# A minibinder against a Vibrionaceae ADP-ribosyltransferase domain

The target is an ADP-ribosyltransferase domain-containing protein from Vibrionaceae, and the sequence here may be just one domain of it. The site combines an exposed stretch of backbone with a hydrophobic patch and a polar rim. The binder has 64 residues and meets this surface with a β-sheet.

Target sequence: MSRLQPSSMQQQYSLSYESIDALNYYQQNGYQAIRRAILNGENTEEINPIIEHIDSAFEQGIKFTGETYRGESLIKAYSDGLIKVGDIVSPSTFLSTSVSARSTEGFYGGQRSMFELSNGEASIIMPDMRTDELEVLVNRNTFFEVTAIDANPEMGMNNVIYREIAASDIGNRPIKDMHTGENISALEACEF

Starting binder sequence: MKLIYYRNDDNDLVIIIQQTDGSLILLFIHPDGTATAEVYDSTKETADADRDYLAERYGLKRIN

Folding the sequences together gives this model.
């Protein structure tokens, strides 16, 4: 049974049509183009307006707190020790997660990640949740403390647990890119 | 996967997500625009009964 009662979820949302369209674009095919625009500056004239509508959705959408899950390709920074328990990390792009660990199995490529989302301001329920991925979208530049790493480099398998942390609680700890382990704060200090 | 929609006495929209392996997720969408979830283990064989039991225990009234 995949057909849902669509008006019930939409009645709880105050999203504009532009924000809904931008989130649907992201969810269907557009996430790669959005990542390239954010990370590489590609086609930003075309893509930045879409990103702005997603940004508006984070202000207007239903905010989620609780545990979410993500299956993704192996992130070597966790298995080679570039990122350690206690480190502060942040995603550079929008981060797709799900309330259902089962729904993430098709995306598993060596890393299973769990996110303890607590702030309720940086994570929204995707408006078309009724049939598919049960997606919770985490905003870019959200901060997480790494609370557990269970890495098996010989088997190419990581299990990582993250806890959302407010910027005010980071103190003087450097912020590392969640996917590369590069120090964002140290790099910014050297270059800026 | 099945999605069943309910209301509780606090006017939450509560969605029970019944997955194909029978596991159940209760998604609570509160009137203030926040949401939380609770996960319950179940099996394919017992999930319908377990879902209805949880709905009764949480005082949920089906709306779909």
């Amino acid at each position: 049974m995949s057909r849902l009662q669509p008006s019930s979820m939409q009645q709880q949302y105050s999203l504009s049509y532009e924000s809904i369209d931008a989130l649907n674009y992201y969810q269907q095919n557009g996430y790669q183009a959005i990542r390239r625009a954010i990370l590489n500056g590609e086609n930003t004239e075309e893509i930045n307006p879409i990103i702005e509508h997603i940004d508006s959705a984070f202000e207007q959408g239903i905010k989620f707190t609780g545990e979410t899950y993500r299956g993704e390709s192996l992130i070597k920074a966790y298995s080679d020790g570039l990122i350690k328990v206690g480190d502060i990390v942040s995603p550079s792009t929008f981060l797709s997660t799900s309330v259902s660990a089962r729904s993430t199995e098709g995306f598993y490529g060596g890393q299973r990640s769990m996110f303890e989302l607590s702030n309720g301001e940086a994570s929204i329920i995707m408006p078309d949740m009724r049939t598919d991925e049960l997606e919770v979208l985490v905003n870019r530049n959200t901060f997480f403390e790494v609370t557990a790493i269970d890495a098996n480099p010989e088997m190419g398998m990581n299990n990582v647990i993250y806890r959302e942390i407010a910027a005010s609680d980071i103190g003087n700890r450097p912020i590392k890119d969640m996917h590369t382990g590069e120090n964002i704060s140290a790099l910014e200090a050297c270059e800026f | 996967m099945k999605l069943i929609y309910y209301r509780n006495d606090d006017n939450d929209l509560v969605i029970i997500i019944q997955q194909t392996d029978g596991s159940l997720i209760l998604l609570f969408i509160h009137p203030d625009g926040t949401a939380t979830a609770e996960v319950y283990d179940s099996t394919k064989e017992t999930a319908d009964a377990d879902r209805d039991y949880l709905a009764e225990r949480y005082g949920l009234k089906r709306i779909n």

At the start, the binder's strand 4 lies along the target's K63 to T65, with backbone hydrogen bonds from G33 and A35. The binder's I17, I25, L27, I29 and A37 cover the target's I62, F64, V99, I125 and L134, while its Q19 to D21 face the target's S100 and R102.

Every structure and binding effect described here comes from a computational prediction, and none has been measured. Each trial is built on the current lead, the best design so far, and compared with it.

## The central strands

Trial 1 is L13->M in strand 2, where the leucine only grazes the target's M9 and Q12. The substitution is predicted to be neutral and is not kept. Methionine brushes the target's Q10 and Q12 just as lightly, so one marginal contact seems to replace another.

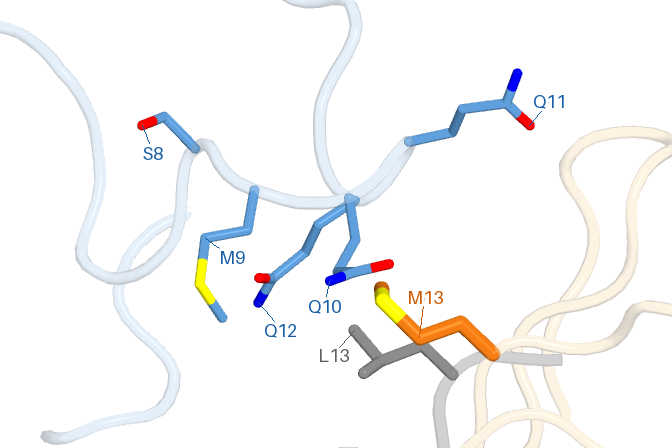
The binder's L13->M near the target's M9, Q10 and Q12, with the old side chain gray, the new one orange and target residues blue. Here and below, any dashes link polar atoms that lie close in one sampled model; the discussion ignores those that don't recur across predictions.

Trial 2 is L27->R in strand 3, where the leucine rests against the target's F64 and I125. This is computed to be strongly unfavorable, and the leucine stays. The variant has no reliably predicted binding mode, so we cannot read its contacts. The likely trouble is that a long, charged side chain must give up its water to enter a hydrophobic patch.

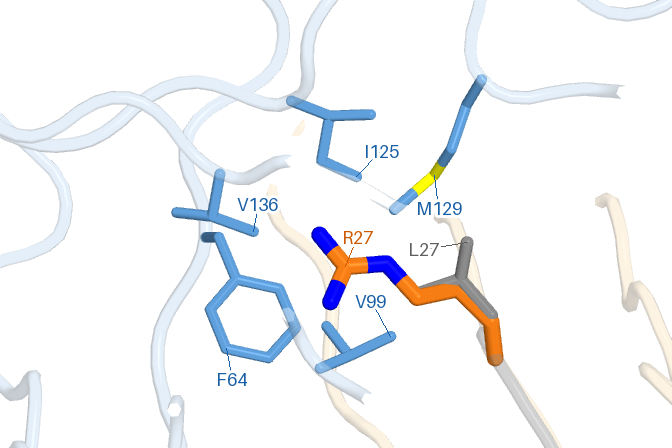
L27->R overlaid on the earlier pose, among the target's F64, V99, I125, M129 and V136.

Further along strand 3, trial 3 makes H30->R, replacing a histidine with no persistent target contact. It is expected to enhance affinity and becomes the current lead. The arginine makes no lasting contact either, so the interface offers no direct explanation. An effect on the binder's own fold or surface charge is possible.

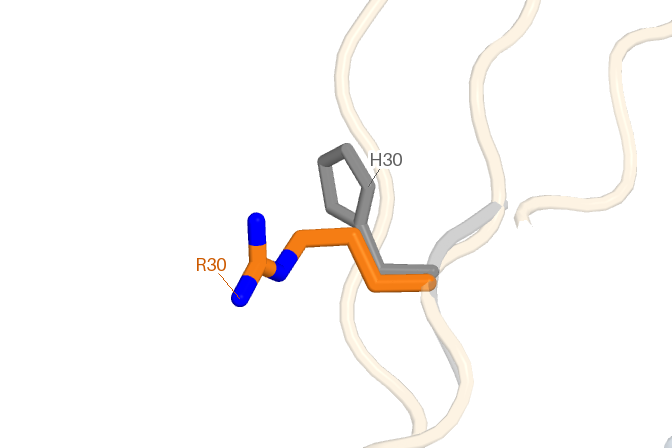
H30->R, with no target residue near enough to be drawn.

## Strand 4 and the outer strands

Trial 4 combines A35->V, I63->A and N64->Q. The binder's A35 hydrogen-bonds to the backbone of the target's K63 and T65 and packs against the target's I125, while the two strand 5 residues have no regular contact. The set is predicted to be strongly deleterious and is dropped. The complex can no longer be modelled with confidence. A β-branched valine might crowd the paired strands, and shortening the binder's I63 might loosen its fold, but the trial cannot separate the three substitutions.

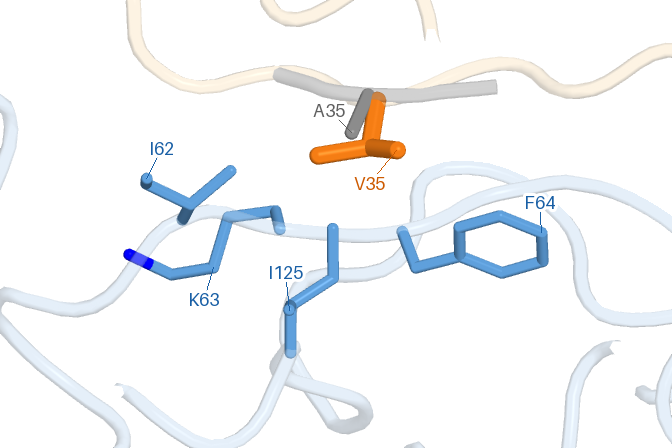
A35->V superimposed on the earlier pose, beside the target's I62, K63, F64 and I125.

Trial 5 tests I4->V in strand 1, at an isoleucine with no sustained target contact. The prediction is neutral, leaving the current lead in place. Valine also stays clear of the target, and the loss of one carbon appears to be tolerated in this design.

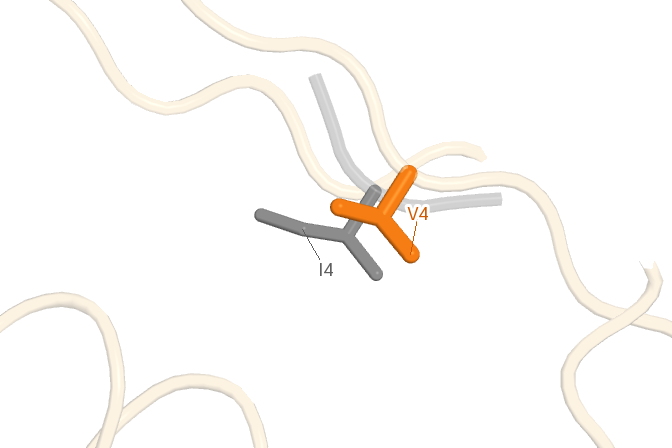
I4->V, with no target residue within drawing distance.

Trial 6 returns to strand 4 with G33->K. The glycine touches the target only through a backbone hydrogen bond to K63. The substitution is computed to be favorable and is carried forward. Lysine preserves that bond, lies against the target's Y13 and adds a hydrogen bond to the backbone of the target's Q60. Elsewhere, the binder's I29 picks up the target's I125, while its L13 loses the target's Q12. Reach probably matters here, since a long side chain with a terminal donor can use surface that glycine leaves empty. Lysine also generally suits a strand better than glycine does.

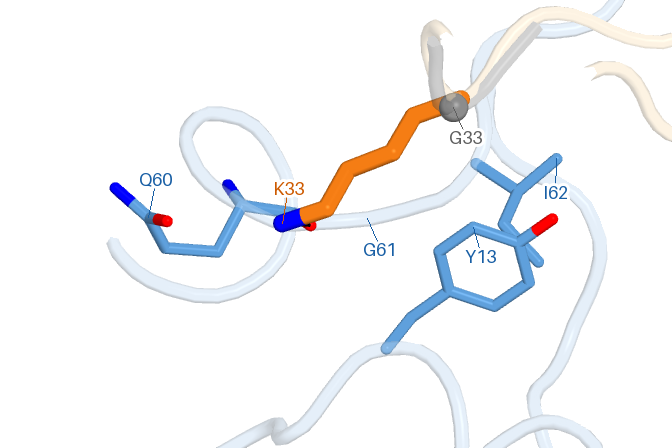
G33->K alongside the target's Y13, Q60, G61 and I62.

## The hydrophobic patch and strand 1

Trial 7 is L27->V, again at the leucine that contacts the target's F64 and I125. It is predicted to be beneficial, and the variant takes over as the current lead. Valine packs against the target's L134 instead. The binder's A35 and T36 gain contacts with the target's F64 and T65, respectively, while its M1 loses the target's T131 and L134. My reading is that a compact, strand-favoring side chain lets the sheet settle closer while keeping the patch nonpolar, which would also account for the arginine result.

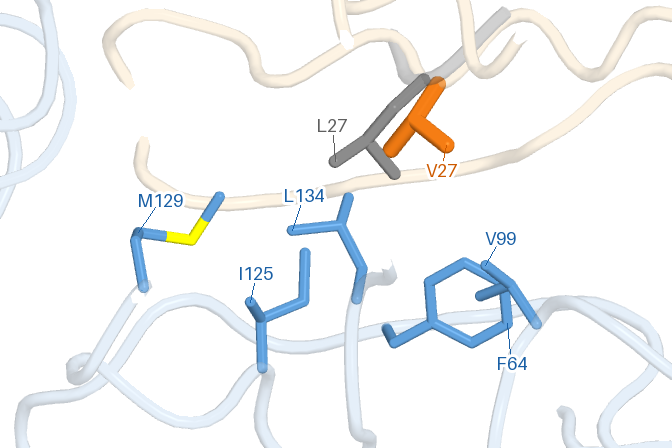
L27->V amid the target's F64, V99, I125, M129 and L134.

Trial 8 repeats I4->V on the new lead, where the isoleucine still has no stable target contact. This time it is expected to reduce affinity, and it is set aside. Valine adds no contact, and packing is lost between the binder's Q19, A35 and T36 and the target's R102, F64 and T65, respectively. The effect looks indirect, perhaps a change in how the sheet is supported. Given the earlier neutral result, it evidently depends on the rest of the design.

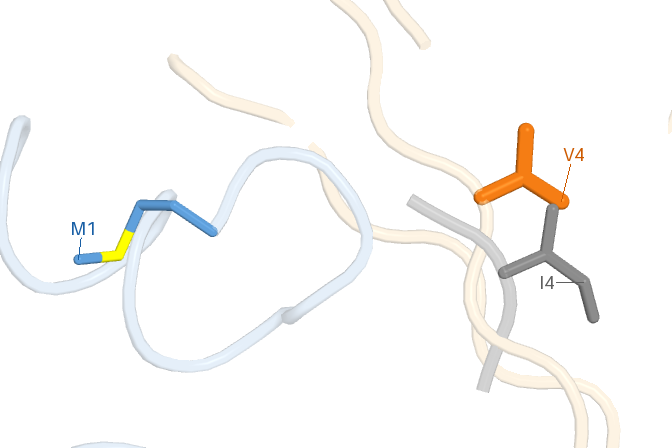
I4->V shown with the target's M1.

Trial 9 makes Y5->F, removing the hydroxyl from a tyrosine that skims the target's Q5 and M9. The change is computed to be strongly unfavorable, so tyrosine remains. Phenylalanine packs against the target's M9, as the binder's I15 now does, and the binder's T36 loses the target's T65. These modest shifts do not explain so large a penalty.

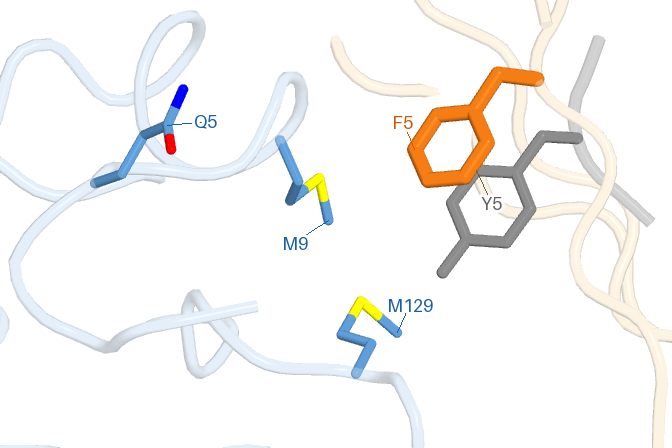
Y5->F near the target's Q5, M9 and M129.

## The polar rim and the N-terminal helix

Trial 10 brings together S23->D in strand 3, D41->S in a loop and N64->Q in strand 5. None of the original residues holds a contact with the target. The combination is expected to enhance affinity, and all three substitutions enter the current lead.

The binder's D23 forms a salt bridge with the target's R102 and its Q64 hydrogen-bonds to the target's S8, while its S41 stays free. The pose also shifts. The binder's L3 and I15 now meet the target's M129, and its M1 reaches the target's R130. In exchange, the binder's L13 leaves the target's M9, and its Q19 lets go of the target's S100 and R102. The new charge pair, the longer amide and the added packing could all contribute, and no single substitution can be credited.

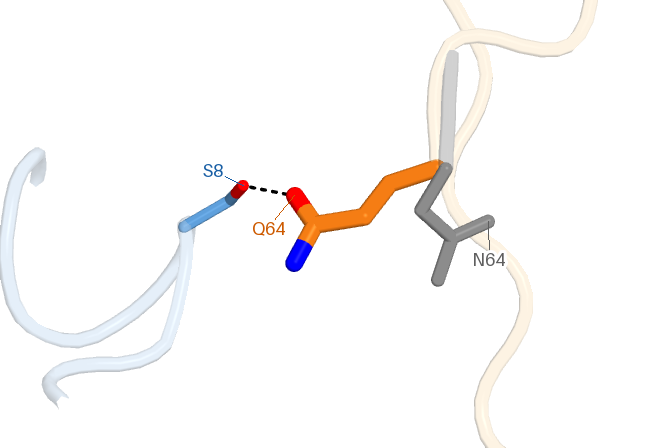
N64->Q next to the target's S8, with the old binder overlaid on the new pose.

Trial 11 revisits Y5->F, now that the tyrosine leans on the target's S8. Here it is predicted to be neutral, and the current lead is unchanged. Phenylalanine contacts the target's P6 and M9, apparently an even trade. Taken with trial 9, this suggests that the cost of losing the hydroxyl depends on the pose and the surrounding sequence.

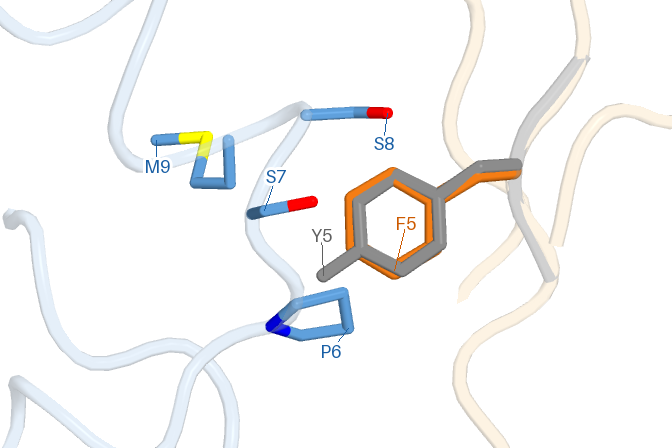
Y5->F beside the target's P6, S7, S8 and M9.

## The side chains of strand 4

Trial 12 is A35->E alone, at the alanine whose backbone pairs with the target's K63 and T65. It is predicted to be strongly deleterious and is discarded. No dependable pose emerges. Glutamate would probably force both bulk and charge into a tight space near the target's I62, F64 and I125. Crowding would fit the valine in trial 4 too, although that trial had other changes.

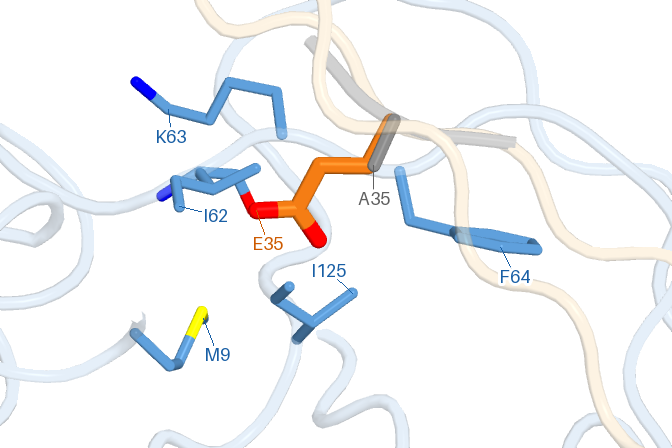
A35->E placed on the earlier pose, among the target's M9, I62, K63, F64 and I125.

In trial 13, A37->F replaces an alanine tucked against the target's F64 and V99. This is expected to reduce affinity sharply, and alanine is retained. The binder's placement again becomes uncertain. Although phenylalanine matches the nonpolar surroundings, its ring likely needs more room than there is and could push the paired strands apart.

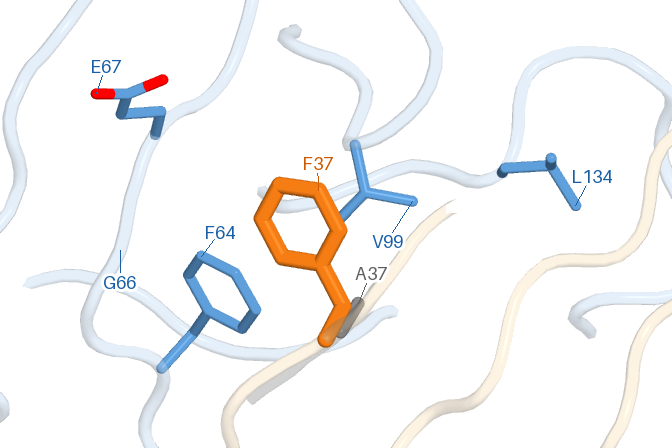
A37->F with the target's F64, G66, E67, V99 and L134.

Trial 14 makes K33->T, where the lysine hydrogen-bonds to the backbone of the target's Q60 and pairs with the target's K63. It is computed to be unfavorable, so lysine stays. Threonine maintains the pairing but loses the bond to the target's Q60. Like glycine, it seems too short, which argues that lysine offers more than a preference for strands.

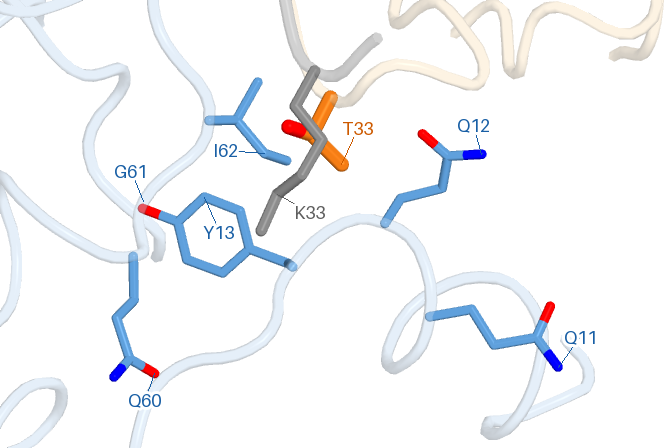
K33->T near the target's Y13, Q60, G61 and I62.

## Around the target's R102 and M129

Trial 15 combines L3->I, D23->N and S41->D. Beforehand, the binder's L3 contacts the target's M129, its D23 forms a salt bridge with the target's R102, and its S41 has no consistent partner. The set is predicted to be deleterious and is not adopted. Isoleucine still touches the target's M129. Asparagine packs against and hydrogen-bonds to the target's R102, and the restored D41 makes a salt bridge to that same arginine. An acid may be better placed at binder position 23 than at 41, but the altered branching at position 3 could equally be responsible.

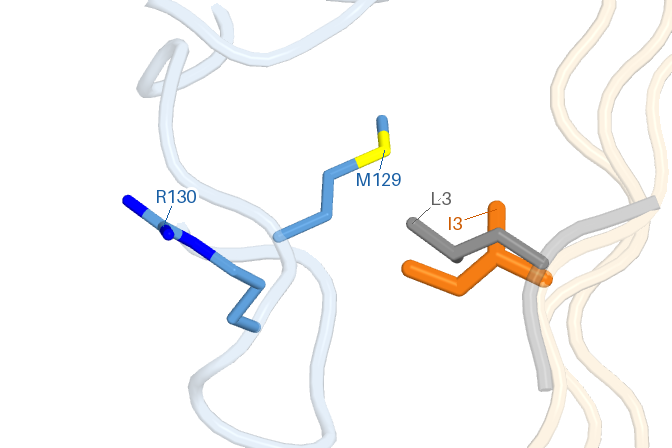
L3->I beside the target's M129 and R130.

Trial 16 is M1->Q, at the binder's terminal methionine, which lies against the target's R130 and D132. It is predicted to be neutral, and methionine is kept. Glutamine touches the same two residues, suggesting that this polar edge accepts either flexible side chain.

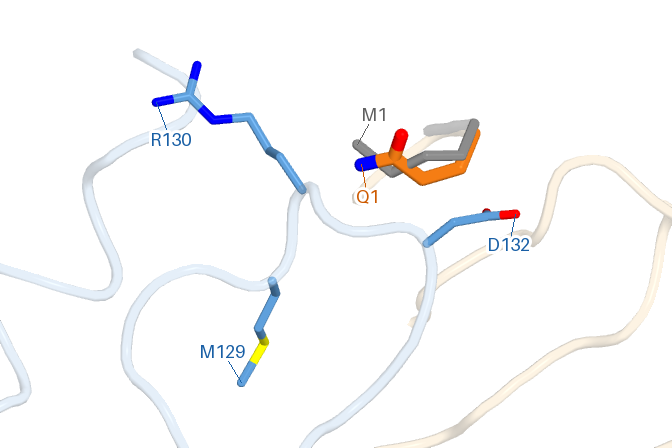
M1->Q near the target's M129, R130 and D132.

## What this target wants from a binder

The best design comes from trial 10 and carries S23->D, L27->V, H30->R, G33->K, D41->S and N64->Q. Its interface is modelled with confidence, and it is computed to be far more favorable than the start.

Best binder sequence: MKLIYYRNDDNDLVIIIQQTDGDLILVFIRPDKTATAEVYSSTKETADADRDYLAERYGLKRIQ

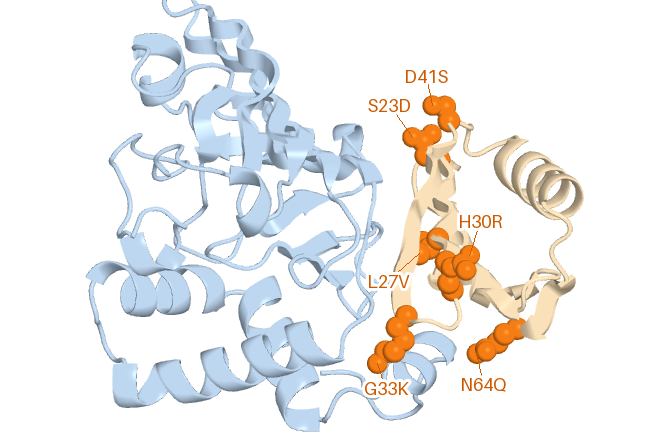
The complete final complex, with the target pale blue, the binder pale orange and the side chains that differ from the start as orange spheres.

The predictions favor an edge strand paired with the backbone of the target's K63 and T65. Binder positions 35 and 37 do best as alanine, and position 33 benefits from a lysine long enough to reach the backbone of the target's Q60.

Beside that strand, they favor a nonpolar face with a compact valine at binder position 27, against the target's L134. The binder's L3, I15, I17, I25, I29 and V39 complete the cover over the target's M9, I62, V99, I125, M129 and L134, though none of these was varied alone.

At the rim, the favored design sets its D21 and D23 against the target's R102, its Q19 and T20 against the target's D132, and its Q64 against the target's S8. Support for D23 and Q64 comes only from combined substitutions, and the predicted benefit of the binder's R30 remains unexplained.

The predictions argue against arginine at binder position 27, glutamate at 35, a large ring at 37 and a short side chain at 33. The binder's I4 and Y5 are safest left alone, since conservative substitutions there are computed to be neutral in one design and unfavorable in another.